# Editing a minibinder against a SocA family protein

The target, a SocA family protein from Burkholderiales: MHEPRTAAKTMLVEADRAGLALTNLKLQKLLYLAHGLMLARHGRPLVNETFKAWKYGPVLESLYHRIKVFGTDAMSADDPFIKPWPELPADAADARRAIADVLAQFGRMSSSGLVNLSHAPQGPWERVYTADTASSEISDESIEDYFRQYLVDAA

The starting binder, 76 residues long: MSERERRRERIKRLAREALREFGGGTISILIILPLLYSSSPAQREIARYADRALREEISVEEMEREFRRILRKYRR

Here is the predicted structure of the unmutated complex.
């Protein structure tokens, strides 16, 4: 498993190559989906931080605070603030594929579509979210169980 | 394979078949999820009924009946 900014940098590099504009909000949701795909496929997390249940869906709090300076603007891997961030190692094939697959399948969804997807009824976020609590942890076990329902068997 | 796993695999197969009529369902990894909010009404409806069946809110028979209704509604 990897640091949030390492996974984020790698996703931004791949998004730039695909012509996809990623805001903080979209990046967080796409990382959540990649994390779920890693857990469903391999039983291993993508990132070494627990997602938190915020109003607009799952968030990596450490990453949020690093990139909140961008507000609602789309970010690029070449931005001087992001450019020095490490990418995933070349041999992290499972993690790189999970990021690539999530971008291919979900990267063109609207922000509201991604938020709605993350709010799925009986899903990991909905089970723990409450407006009365600052933030609840979304366990990797809950994420894995949820995404395994949708995983297609490998050929 | 458990009965529940066989049911799940059957739902995913039937959804892929129905989506094929509308240009969807060939991306392999997290089937249904990217289509729940698709711009295609047919893809959205199929994905939503498949999701409800996966969550055991409706039967596979009810899902299949709705797939046939959707095919009639959106095909010419």
């Amino acid at each position: 498993m990897h640091e949030p900014r390492t996974a984020a940098k790698t996703m931004l590099v791949e998004a730039d190559r695909a012509g996809l504009a990623l805001t903080n909000l979209k990046l967080q949701k796409l990382l959540y989906l990649a994390h779920g795909l890693m857990l469903a496929r391999h039983g291993r997390p993508l990132v070494n931080e627990t997602f938190k249940a915020w109003k607009y869906g799952p968030v990596l709090e450490s990453l949020y605070h690093r990139i909140k300076v961008f507000g609602t603007d789309a970010m690029s891997a070449d931005d001087p603030f992001i450019k020095p961030w490490p990418e995933l190692p070349a041999d992290a094939a499972d993690a790189r594929r999970a990021i690539a697959d999530v971008l291919a399948q979900f990267g063109r969804m609207s922000s509201s579509g991604l938020v709605n997807l993350s709010h799925a009824p009986q899903g990991p976020w909905e089970r723990v979210y409450t407006a009365d609590t600052a933030s609840s942890e979304i366990s990797d076990e809950s994420i894995e169980d949820y995404f395994r329902q949708y995983l297609v068997d490998a050929a | 394979m458990s009965e529940r796993e066989r049911r799940r695999e059957r739902i995913k197969r039937l959804a892929r078949e129905a989506l094929r009529e509308f240009g969807g369902g060939t991306i392999s990894i997290l089937i249904i999820l990217p289509l729940l909010y698709s711009s295609s009404p047919a893809q959205r409806e199929i994905a939503r009924y498949a999701d409800r069946a996966l969550r055991e809110e409706i039967s596979v028979e009810e899902m299949e009946r709705e797939f046939r209704r959707i095919l009639r509604k959106y095909r010419r």

The site combines a greasy helical patch (target Leu37, Phe106, Leu117, Phe147 and Tyr150) with a loop around target Val152. The binder meets it with the loop after its first helix, supported by its three helices. All structures and changes in binding here are computed, not measured.

## 1. Positions 27 and 30

Binder Ile27 has no steady contact, while its loop neighbor Leu30 rests against target Leu37, Phe106, Phe147, Tyr150 and Leu151. Is aspartate in place of Ile27, with phenylalanine in place of Leu30, an improvement?

Yes, a predicted improvement, and this becomes the working design. Asp27 makes a backbone hydrogen bond to target Gln105. Phe30 keeps leucine's partners and may fill the greasy patch more completely.

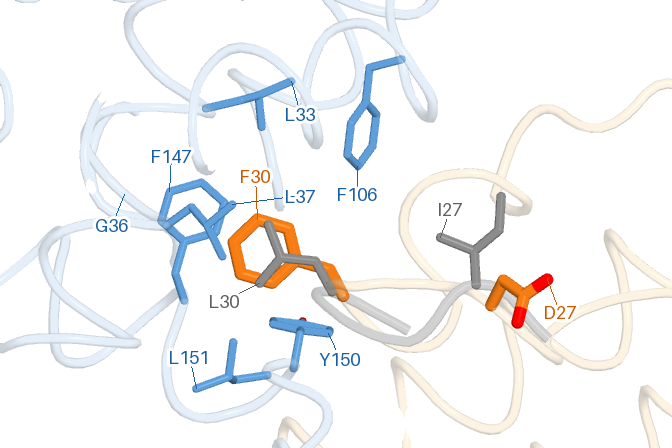
Asp27 and Phe30 with target Leu37, Phe106 and Tyr150; old side chains are gray, new ones orange and target residues blue. The close-ups each come from a single predicted structure, whose polar contacts are dashed; only those that persist from model to model count as bonds in the text.

## 2. Positions 30 and 57

Binder Phe30 occupies that patch, and loop residue Glu57 hydrogen-bonds to target Gln122. Weaker or stronger: isoleucine in place of Phe30 and arginine in place of Glu57?

Much weaker, by prediction, with no reliable placement on the target. Lost aromatic packing or the charge reversal could be responsible.

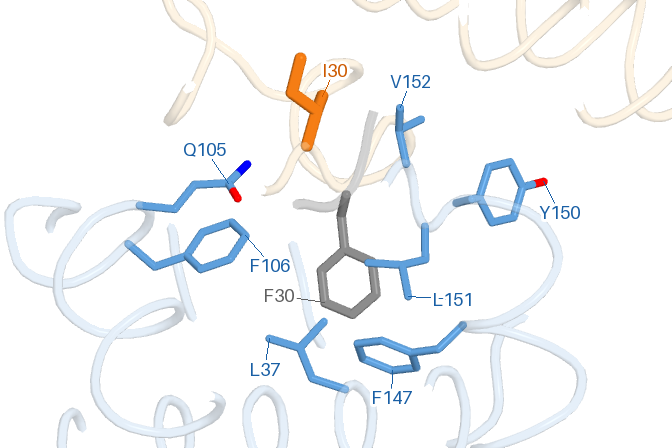
Isoleucine at binder position 30, with target Leu37, Phe106 and Phe147.

## 3. Positions 34 and 55

Pro34, in binder helix 2, touches target Phe106; Arg55, in helix 3, touches target Pro121. Leucine in place of each makes a better binder: agree or disagree?

Disagree; predicted binding is far worse. Leu34 still meets Phe106 and Leu55 shifts to target Gln122, but binder Leu33 loses Phe106. Proline may help position the start of helix 2.

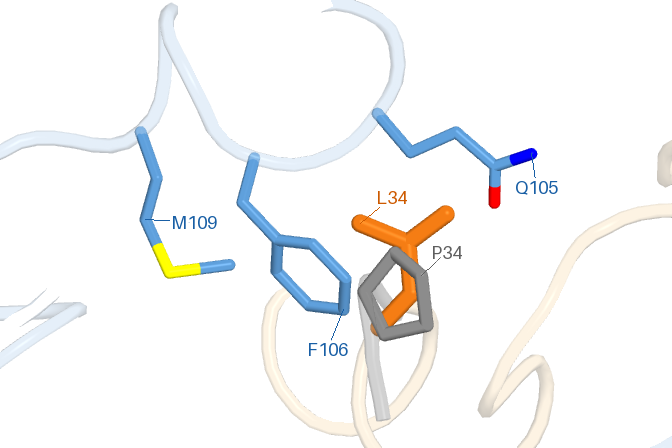
Leucine at binder position 34, with target Gln105, Phe106 and Met109.

## 4. Positions 30 and 33

Beside Phe30, binder Leu33 contacts target Phe106, Leu117, Phe147 and Tyr150. Does leucine in place of Phe30, with isoleucine in place of Leu33, improve on the working design?

No, it's a large predicted setback. Leu30 retains the patch, but Ile33 misses Phe106 and Phe147, perhaps because it branches too near the backbone.

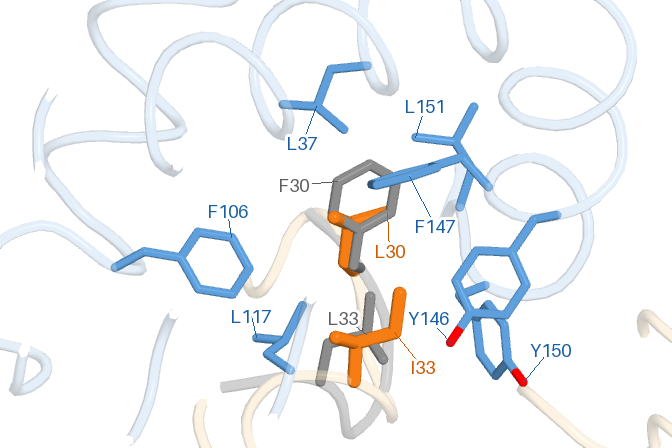
Binder Leu30 and Ile33, with target Phe106, Leu117 and Phe147.

## 5. Positions 29 and 54

Binder Ile29 lies against target Leu37, Asp101, Val102, Gln105 and Phe106, and pairs backbones with Val152. Leu54, in helix 3, touches target Tyr150. Weaker or stronger: tyrosine in place of Ile29 and tryptophan in place of Leu54?

Far weaker in the prediction, which finds no convincing complex. Either large ring might crowd the interface.

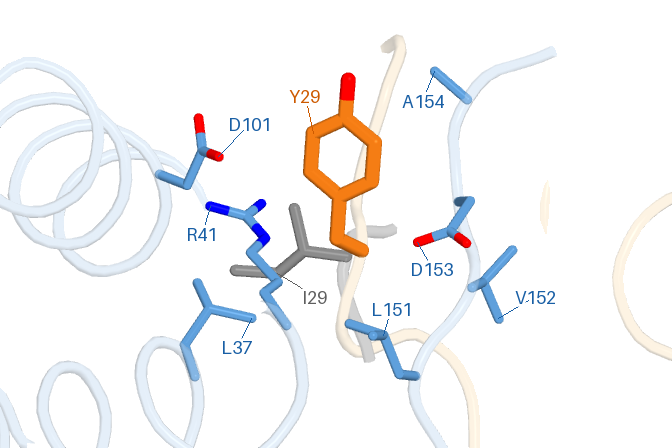
Tyrosine at binder position 29, with target Leu37, Arg41 and Val152.

## 6. Positions 8 and 27

Arg8, in binder helix 1, grazes target Gln149, and Asp27 has its backbone bond to Gln105. Tyrosine in place of Arg8 and alanine in place of Asp27 bind better: agree or disagree?

Disagree; they're predicted about equal, so neither edit stays. Tyr8 settles against Gln149 and binder Glu5 gains a salt bridge to target Arg148, while Ala27 loses its bond. These changes may cancel.

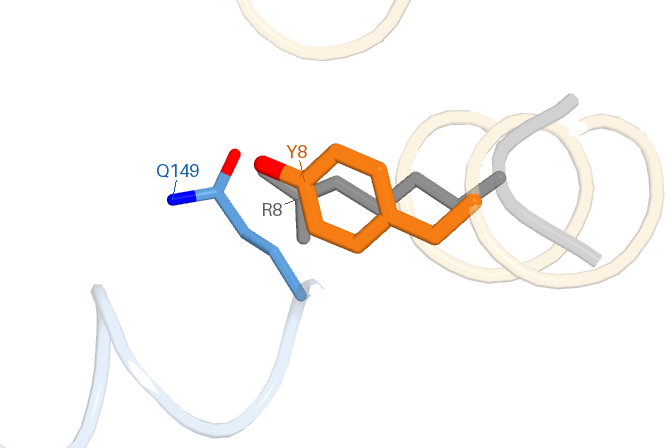
Tyrosine at binder position 8, with target Gln149.

## 7. Positions 12 and 31

Lys12, in binder helix 1, hydrogen-bonds to target Leu151's backbone, and loop residue Ile31 pairs backbones with target Tyr150. Is glutamate in place of each an improvement?

No, predicted binding falls sharply and the pose becomes uncertain. Glutamate cannot donate lysine's hydrogen bond, and a charge may suit position 31 poorly.

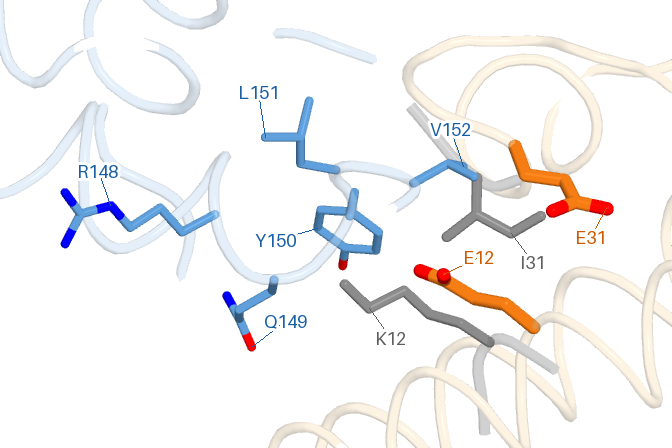
Binder Glu12 and Glu31, with target Tyr150, Leu151 and Val152.

## 8. Positions 28 and 54

In the binder, Ser28 hydrogen-bonds to target Gln105 and Leu54 leans on target Tyr150. Weaker or stronger: histidine in place of Ser28 and tyrosine in place of Leu54?

Much weaker, as modelled. His28 touches Gln105 without the bond, though Tyr54 gains one to target Gln149's backbone. The contacts don't explain so large a drop.

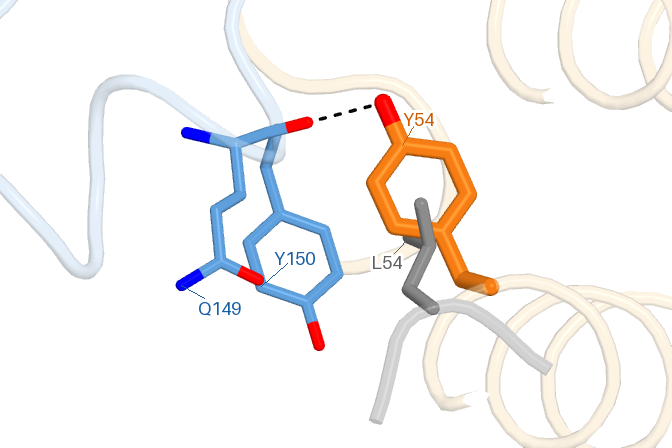
Tyrosine at binder position 54, with target Gln149 and Tyr150.

## 9. Positions 28 and 37

Binder Ser28 bonds to target Gln105, and Tyr37, in helix 2, touches target Asn116. Threonine in place of Ser28 and glutamate in place of Tyr37 bind better: agree or disagree?

Agree, predicted binding improves, and both edits stay. Thr28 only brushes the target, while Glu37 lies along target Met109, Gly113 and Leu117. A flexible side chain may fit that helix better than a ring.

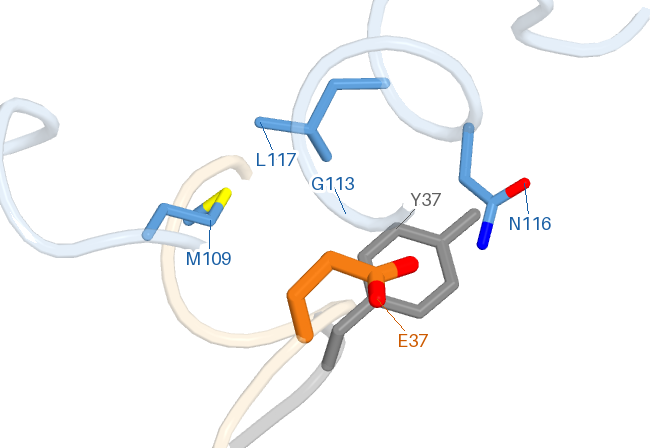
Glutamate at binder position 37, with target Met109, Gly113 and Leu117.

## 10. Positions 29 and 54

Binder Ile29 now touches target Leu37, Asp101, Val102 and Gln105, and Leu54 still meets Tyr150. Is glycine in place of Ile29, with isoleucine in place of Leu54, an improvement?

Yes, by prediction, giving a new working design. Gly29 gives up the packing but keeps the backbone bond to target Val152, and Ile54 adds target Gln149. Binder Thr28 now bonds to target Arg41, so glycine may let the loop reseat.

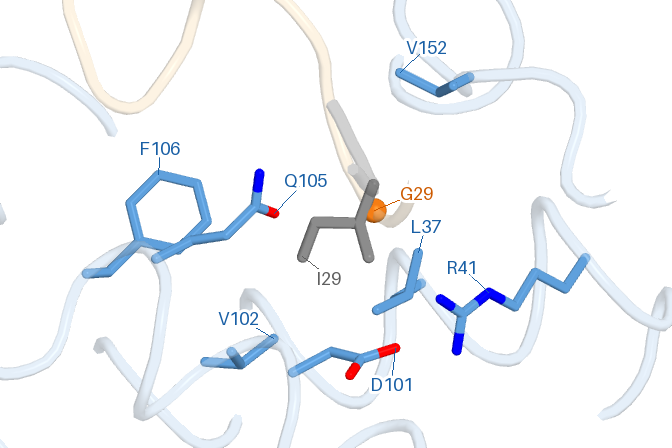
Glycine at binder position 29, with target Leu37, Gln105 and Val152.

## 11. Positions 32 and 51

The binder's loop residue Ile32 touches target Tyr150, and Asp51, in helix 3, hydrogen-bonds to it. Weaker or stronger: valine in place of Ile32 and glutamate in place of Asp51?

Neither; the prediction is level, and the working design stands. Val32 keeps its contact while Glu51 loses the bond, which therefore seems dispensable here.

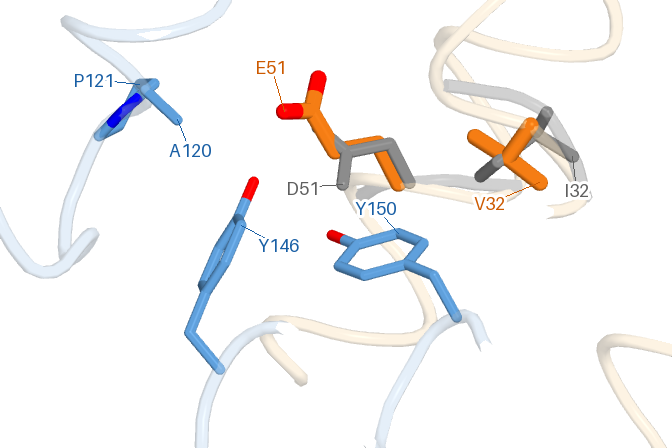
Binder Val32 and Glu51, with target Pro121, Tyr146 and Tyr150.

## 12. Positions 30 and 55

Binder Phe30 contacts target Leu37, Phe106, Phe147 and Tyr150, while Arg55 touches target Pro121. Tyrosine in place of Phe30 and lysine in place of Arg55 bind better: agree or disagree?

Disagree; the prediction is far worse, with no trustworthy pose. Burying a hydroxyl among greasy residues is a plausible cause.

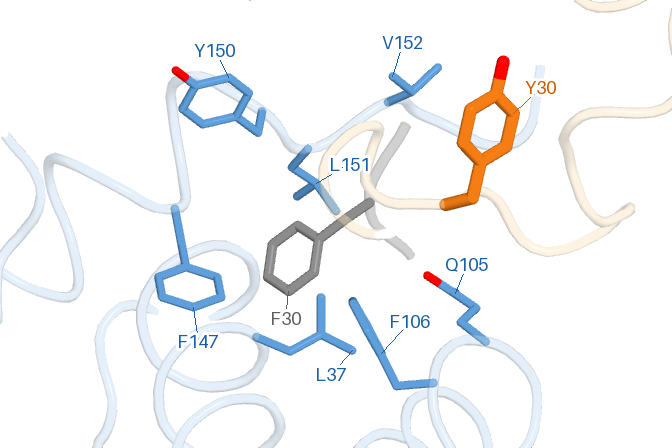
Tyrosine at binder position 30, with target Leu37, Phe106 and Phe147.

## 13. Positions 31 and 32

Binder Ile31 pairs backbones with target Tyr150 and touches Val152; Ile32 rests on Tyr150. Is alanine in place of Ile31, with phenylalanine in place of Ile32, an improvement?

Yes, a predicted gain, and both edits carry forward. Ala31 keeps only the backbone bond, while Phe32 may offer Tyr150 a broader, aromatic surface.

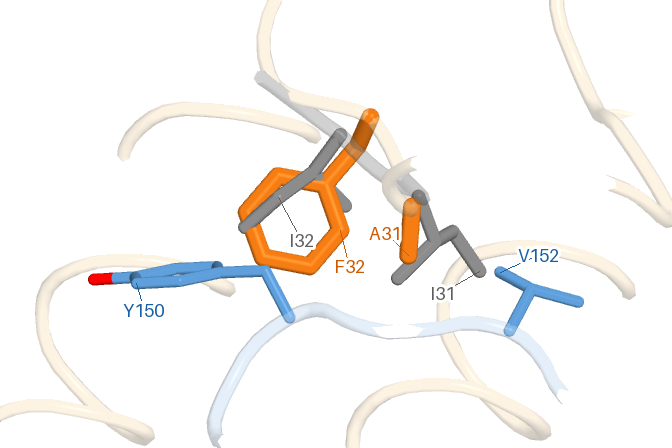
Binder Ala31 and Phe32, with target Tyr150 and Val152.

## 14. Positions 27 and 32

Binder Asp27 now skims target Val152, Asp153 and Ala154, and Phe32 lies against Tyr150. Weaker or stronger: asparagine in place of Asp27 and arginine in place of Phe32?

Much weaker by prediction, with no settled binding mode. Asp27 makes little contact, so putting a charge at position 32 is the likelier cause.

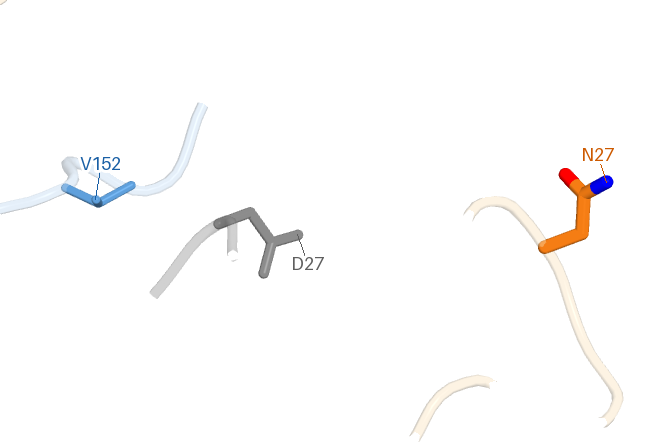
Asparagine at binder position 27, laid onto the earlier design's pose, with target Val152.

## 15. Positions 26 and 37

The binder's loop residue Thr26 grazes target Gln105 and Val152, while Glu37 meets target Met109, Gly113 and Asn116. Isoleucine in place of Thr26 and arginine in place of Glu37 bind better: agree or disagree?

Disagree; predicted binding is worse. Ile26 stays peripheral, Arg37 loses Asn116, and binder Leu33 loses target Leu117. Arginine's length may unsettle helix 2.

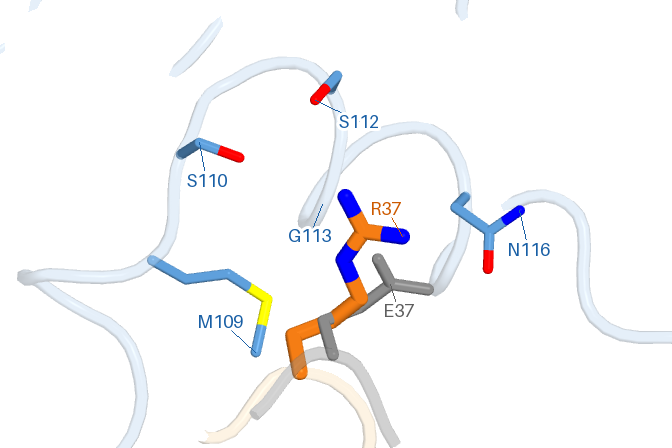
Arginine at binder position 37, with target Met109, Gly113 and Asn116.

## 16. Positions 30 and 51

Binder Phe30 sits in the greasy patch, and Asp51 bonds to target Tyr150. Is tyrosine in place of Phe30, with tryptophan in place of Asp51, an improvement?

No, it's predicted to be far worse, with no dependable pose. The echo of step 12 casts suspicion on Tyr30, though tryptophan's bulk could contribute.

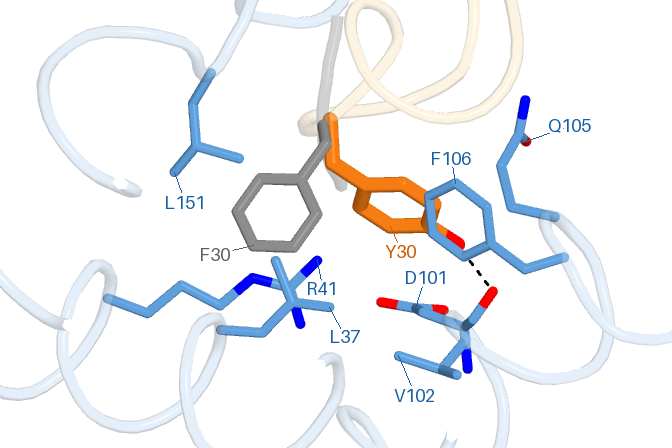
Tyrosine at binder position 30, with target Leu37, Val102 and Phe106.

## 17. Positions 31 and 51

Binder Ala31 bonds to target Tyr150 through its backbone, as Asp51 does through its side chain. Weaker or stronger: leucine in place of Ala31 and glutamate in place of Asp51?

Far weaker, as computed. Both bonds disappear, although Glu51 still touches Tyr150. Glu51 was tolerated in step 11, so leucine's shape probably disrupts the backbone pairing.

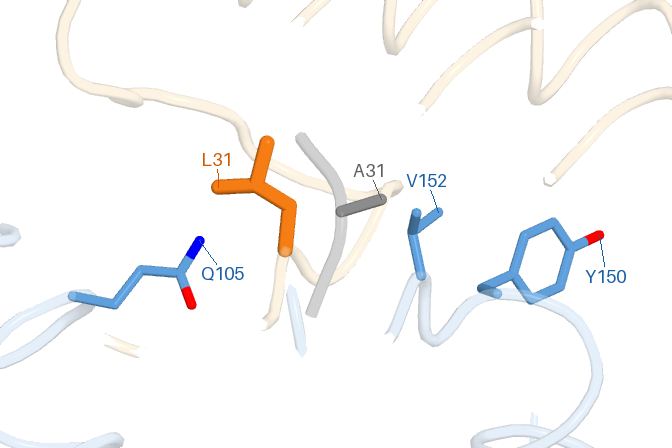
Leucine at binder position 31, with target Gln105, Tyr150 and Val152.

## What this target wants

The best design, from step 13, combines the edits of steps 1, 9, 10 and 13 and is predicted to bind far better than the start.

Its sequence: MSERERRRERIKRLAREALREFGGGTDTGFAFLPLLESSSPAQREIARYADRAIREEISVEEMEREFRRILRKYRR

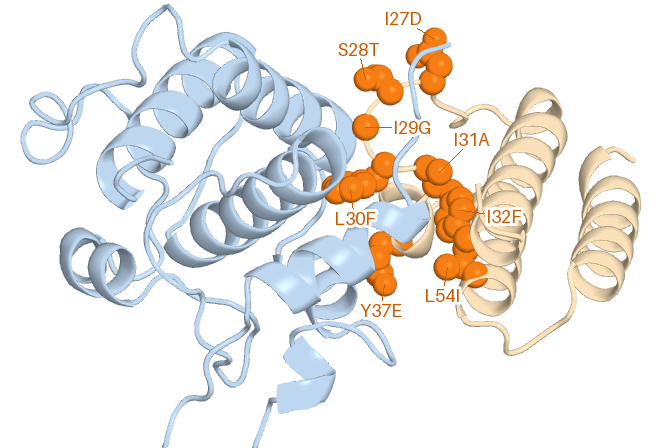
The final complex, with the target pale blue, the binder pale orange and side chains changed from the start as orange spheres.

Edits came in pairs, so individual roles remain inferences. The predictions favor a binder loop whose backbone pairs with target Val152 and Tyr150, through small residues at 29 and 31. They favor hydrophobic Phe30 and Leu33 on the patch around target Phe106 and Phe147, with Pro34 alongside, and Phe32 and Ile54 against target Tyr150.

Around that core, they favor binder Thr28 bonding to target Arg41, Lys12 bonding to target Leu151's backbone, and Glu37 along the target's Gly113 helix. They weigh against tyrosine at binder position 30, charges at 31 or 32, leucine at 31, isoleucine at 33, arginine at 37 and large rings at 29 or 54.